The target is a Sigma-70-like protein from Streptosporangiales, possibly a single domain of it.

Target sequence: MIETATVTRPSFAELFAAHYHALVRLAGLLGADDPEDIAQEAFSRLHTRRLRDDGAALAHLRSTVCNLTRNRLQPDP

Starting nanobody, numbered sequentially along the chain: EVQLQASGGGLVQAGGSLRLSCAASRSISSLDPMGWYRQAPGKQRELVASIFSDGDTLYPDSVKGRFAISRDNAENTVYLQMNSLKPEDTAVYYCNTMDDSLEEFWGQGTQVTVSS

The two are predicted to dock like this:
């Protein structure tokens, strides 16, 4: 039996190739000390999620980078 | 494509105030984050304020409590209110944003000079 499936979700590798450097740049613009570490952490968190398309993945990655950067620069006392 | 126009710079005495404006060529409701940066001669460009779509803000310690970023979506404009200005705040100030695709856009600089 041949199952036809529409795969509109990009692979993790495709998302990384498409967006990693832009997310590093975003973290750096926000003043992060280690922008690569933040971008890598954002992708690690994405890996454990089920997302419907590239747009949803990018929105999640952007939000995660922004949140991680703010938390590291303005931690609770 | 977003065009940003920064204005409001000038010469001010220490202790004074200025308000910078960054007008966008389109709606800013989809632009996140939006921020202000500055570069003094011989120094690296540095963040001075960011504002996020959820209304949260981010400031380095050097300006915290003195500078306030805000936005007016109806006017497609982001503002930087700078109070208690110091000679160390002398720099060219730039506004910046990213769109939904993380494409980066910069405004032209506006000079701020704080005399002692």

All structures and binding effects described here are predicted by computation, and none has been measured.

## Leucine at 57

What happens when T changes to L at position 57, in the binder's CDR2?

Predicted binding is improved, and this becomes the best design so far. Both side chains only graze the target's Q74, so the contacts do not explain the gain.

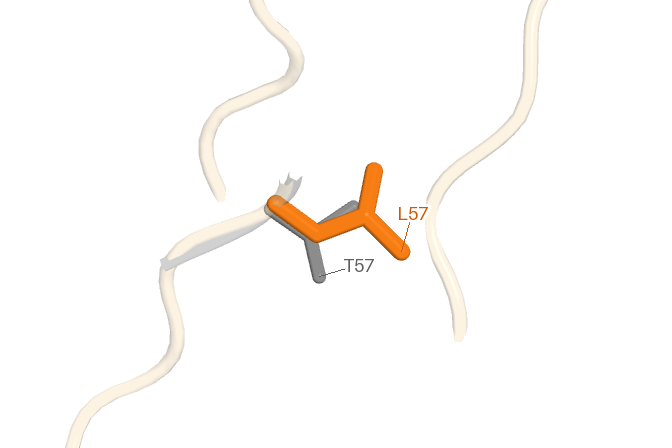
T to L at position 57, with no target residue near enough to draw; close-ups show the old side chain in gray, the new in orange and any target residues in blue. Here and below, any dashes link polar atoms that lie close in one sampled model; the description keeps to bonds found in a majority of the models.

## Alanine at 104

How does the binder fare with E to A at position 104, in CDR3?

The mutation is predicted to diminish binding and is dropped. E104 forms a salt bridge with the target's R25 and rests against its L29. Short, uncharged alanine makes no lasting contact, which suggests that glutamate's charge, reach or both matter here.

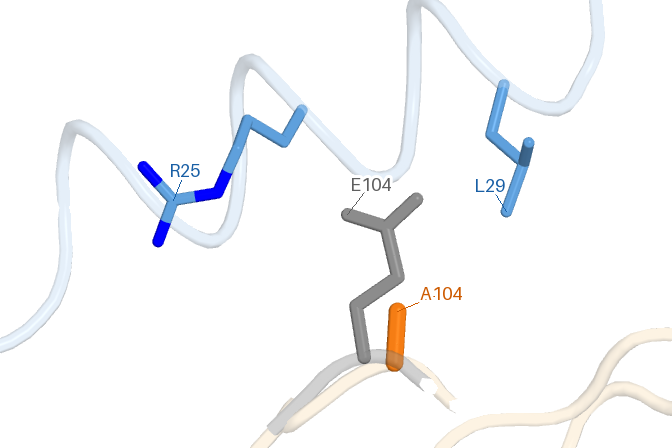
E to A at position 104, with target R25 and L29.

## Isoleucine at 102

What does L to I at position 102, in CDR3, do?

This variant ranks worse, so leucine stays. Both residues lie against the target's A22, L23, L58 and R62. The variant even adds contacts, from binder M98 to target L29 and a salt bridge from binder D100 to target R62. These do not account for the loss, though isoleucine, which branches closer to the backbone, may fit less comfortably.

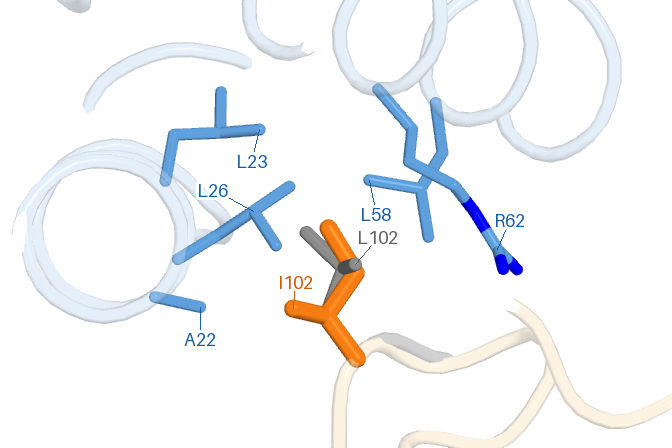
L to I at position 102, with target A22, L23, L26, L58 and R62.

## Glutamate at 99

What is the effect of D to E at position 99, in CDR3?

The variant is predicted to bind far more weakly and is discarded. D99 has a backbone hydrogen bond with the target's R62, whereas E99 hardly reaches that residue. The charge is the same, so the longer side chain may disturb the loop shape that supports the bond.

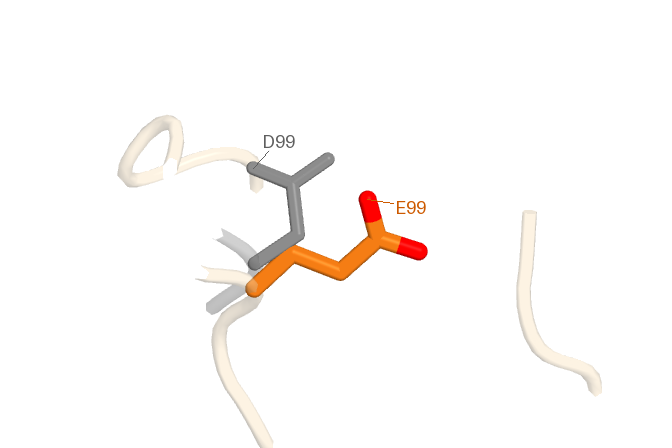
D to E at position 99, with no target residue near enough to draw.

## Arginine at 58

What follows from L to R at position 58, in the binder's CDR2?

Predicted binding is sharply reduced, and the mutation is left behind. The binder's L58 sits against the target's L30, L73 and Q74. With arginine, no reliable binding pose emerges. A positive charge probably suits this largely nonpolar patch poorly, especially with the target's R70 nearby.

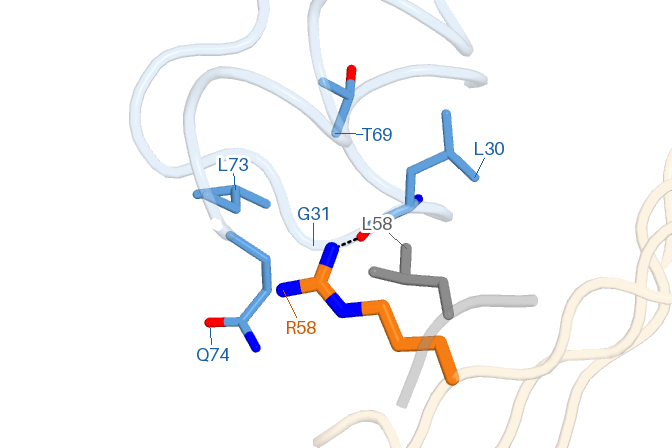
L to R at position 58, with target L30, G31, T69, L73 and Q74.

## Tryptophan at 98

How does M to W at position 98, in CDR3, turn out?

It is predicted to boost binding greatly, and it joins L57 in the best design so far. Methionine touches the target's R25 and L26. Tryptophan keeps these, reaches A22 and adds a backbone hydrogen bond with R62. Its broad ring plausibly covers this helical surface more fully.

Other contacts shift too. The binder's S30 gains a backbone hydrogen bond with target R62 while D100 loses its own. Binder P33 now meets target C66, binder L102 trades target A22 for H19, and binder L58 leaves target L30.

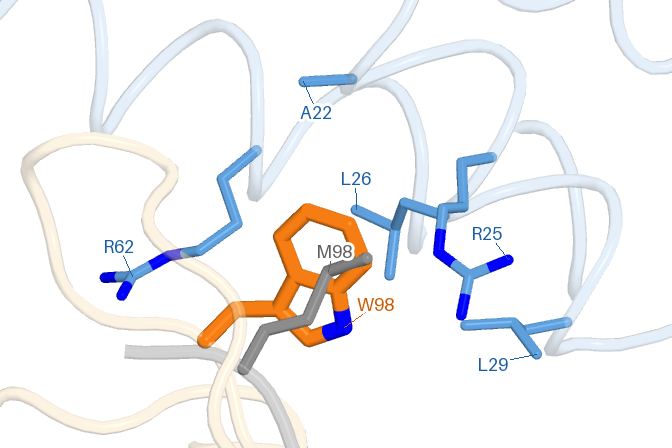
M to W at position 98, with target A22, R25, L26, L29 and R62.

## Isoleucine at 58

What about L to I at the binder's position 58?

Predicted binding is essentially unchanged, and leucine is retained. Leucine now leans on the target's L73, while isoleucine leans on R70 instead. Taken with the arginine variant, this suggests that a nonpolar side chain matters more here than its exact branching.

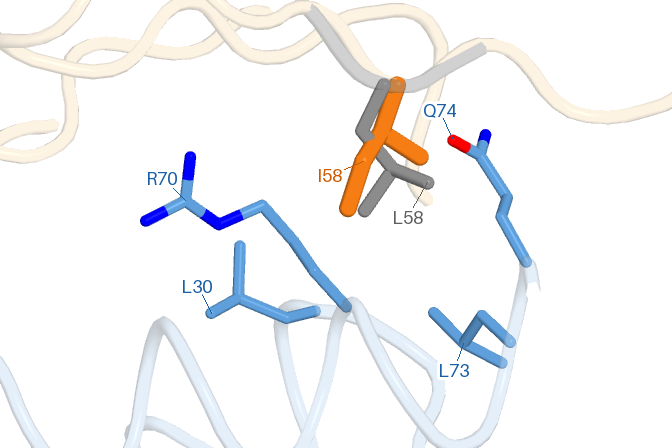
L to I at position 58, with target L30, R70, L73 and Q74.

## Valine at 33

Where does P to V at position 33, in CDR1, leave the design?

It ranks far worse, so proline remains. P33 contacts the target's L26 and C66, but valine keeps only C66. The binder's S30 and D32 also lose their backbone hydrogen bonds with target R62, although D32 and D100 gain salt bridges to it. Proline's rigid ring may hold CDR1 in a shape whose contacts the added charge pairs cannot replace.

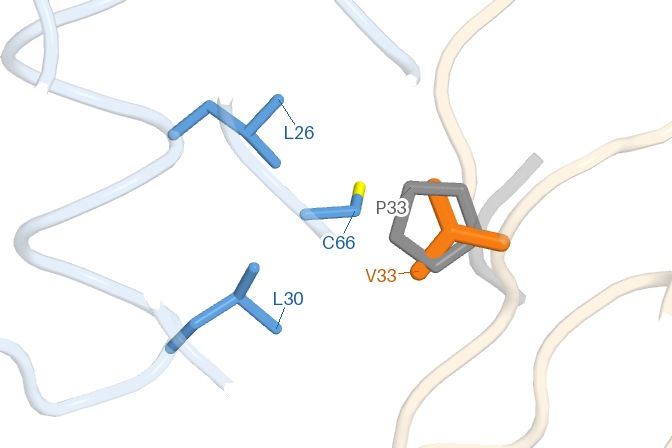
P to V at position 33, with target L26, L30 and C66.

## Glutamine at 54

Does D to Q at position 54, in CDR2, make a difference?

The mutation is predicted to be harmless but no help, and is not adopted. D54 forms a salt bridge with the target's R70, while neutral glutamine finds no stable partner. That bridge seems dispensable, perhaps because the binder's D56 also pairs with R70.

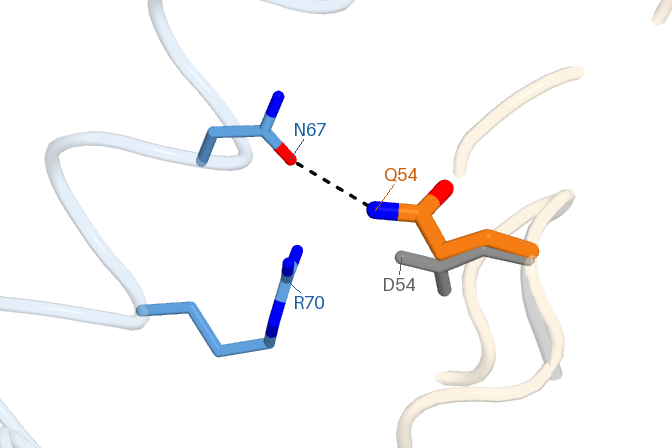
D to Q at position 54, with target N67 and R70.

## Arginine at 30

What comes of S to R at the binder's position 30, in CDR1?

The variant ranks about the same, and serine is kept. Either residue makes a backbone hydrogen bond with the target's R62, so the side chain appears to matter little.

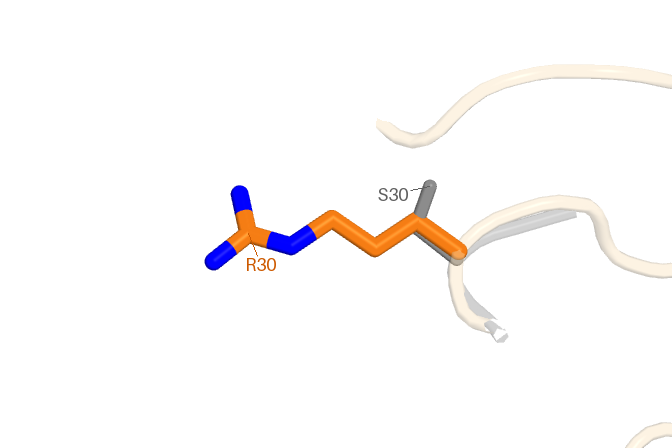
S to R at position 30, with no target residue near enough to draw.

## Isoleucine at 57

How does L to I at the binder's position 57 compare?

Predicted binding holds roughly steady, so L57 stays. Like leucine, isoleucine only brushes the target's Q74, leaving little at the interface to distinguish them.

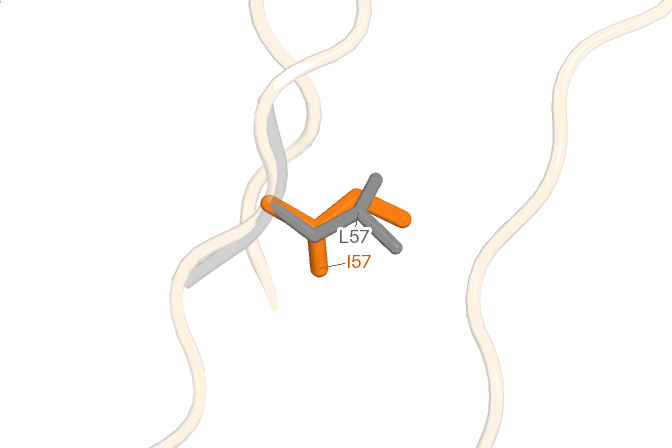
L to I at position 57, with no target residue near enough to draw.

## Tryptophan at 57

And what of L to W at position 57?

Predicted binding is about unchanged, and the mutation is not kept. Tryptophan gives up the faint touch on target Q74 without finding a lasting contact, and binder D56 stops packing against target R70. The hydrophobic residues tried here perform alike, but their advantage over threonine remains unexplained.

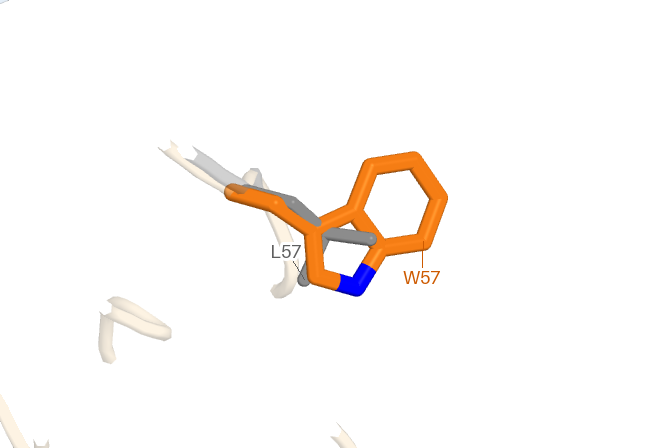
L to W at position 57, with no target residue near enough to draw.

## Glycine at 101

What does S to G at position 101, in CDR3, bring?

It is predicted to be neutral, and the best design so far stands. Serine and glycine both merely skim the target's H19 and L58, so the serine hydroxyl probably contributes little.

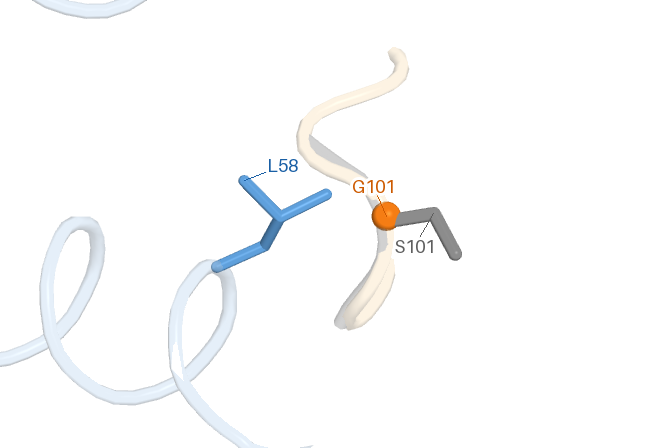
S to G at position 101, with target L58.

## Tryptophan at 54

How does the design respond to D to W at position 54?

It ranks about level, so aspartate stays. The salt bridge with target R70 gives way to packing against target C66 and N67. Since glutamine also ranks level without either interaction, this position seems simply tolerant.

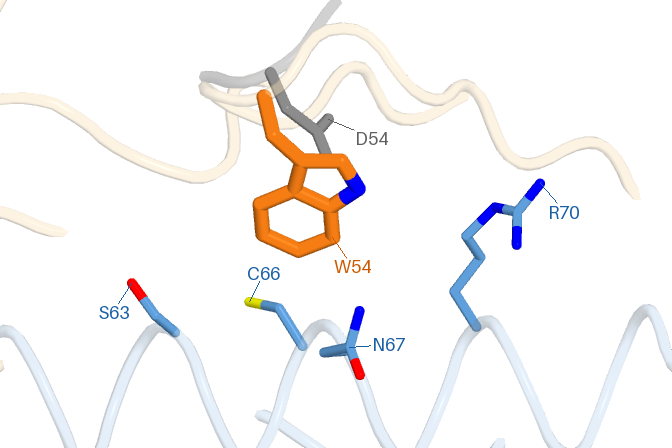
D to W at position 54, with target S63, C66, N67 and R70.

## Glutamine at 102

What results from L to Q at position 102?

The mutation is predicted to be very harmful and is rejected. L102 nestles among the target's H19, L23, L58 and R62, whereas the glutamine variant has no dependable pose. Burying a polar amide there is probably costly. Together with the isoleucine result, this points to a site that favors both leucine's hydrophobicity and its shape.

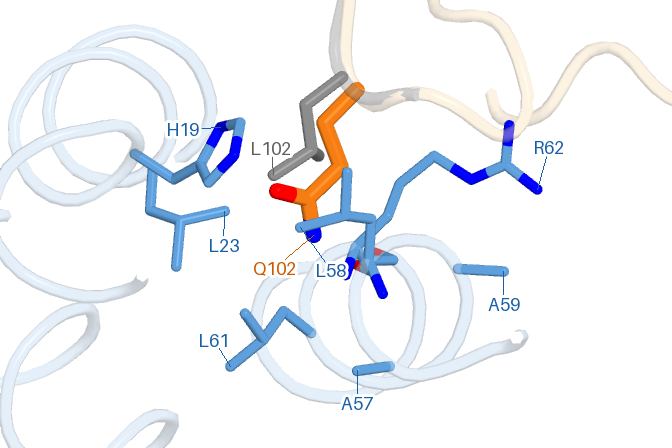
L to Q at position 102, laid onto the earlier design's pose, with target H19, L23, A57, L58, A59, L61 and R62.

## Arginine at 50

How does S to R at position 50, in CDR2, play out?

The variant is predicted to bind more weakly and is set aside. Serine scarcely meets the target's L30. Arginine presses against it and hydrogen-bonds to the backbone of target L29, while binder W98 also gains contact with L29. However, binder Y37 loses its own bond to that backbone, and binder L47 and L58 lose target L30 and L73, respectively. The long side chain seems to displace more useful contacts than it supplies.

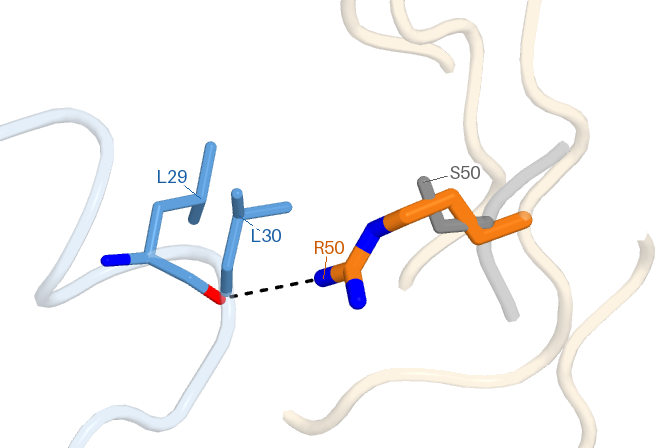
S to R at position 50, with target L29 and L30.

## What the target wants

The best design overall carries T to L at position 57 and M to W at position 98. It ranks far better than the start, and its interface is predicted with confidence.

Final sequence: EVQLQASGGGLVQAGGSLRLSCAASRSISSLDPMGWYRQAPGKQRELVASIFSDGDLLYPDSVKGRFAISRDNAENTVYLQMNSLKPEDTAVYYCNTWDDSLEEFWGQGTQVTVSS

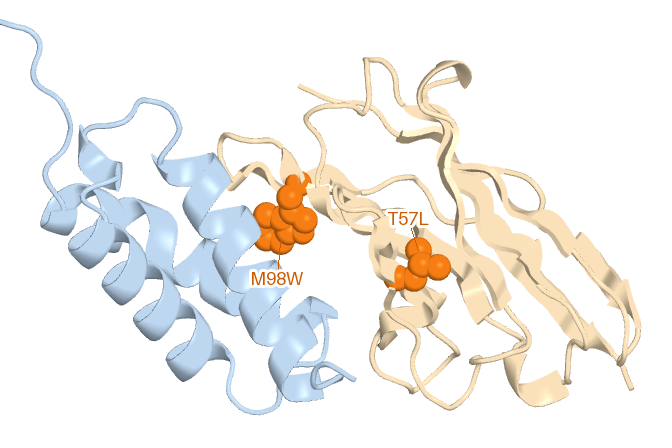
The final complex, with the target pale blue, the binder pale orange and the side chains that differ from the start as orange spheres.

The predictions favor nonpolar coverage of the target's helices: a large aromatic at binder position 98 over target A22, R25 and L26, leucine at 102 beside target L23 and L58, and leucine or isoleucine at binder position 58. They also favor P33 and D99, which appear to support backbone hydrogen bonds with target R62, and E104 opposite target R25.

The binder's Y37, L47, F52 and W106 cover target L29 and L30, and D56 pairs with R70, though none of these was mutated. A hydrophobic residue is favored at binder position 57, while 30, 54 and 101 tolerate the changes tried.

The predictions argue against arginine at binder positions 50 and 58, glutamine at 102 and alanine at 104. Even the modest swaps of P to V at 33, D to E at 99 and L to I at 102 are predicted to diminish binding.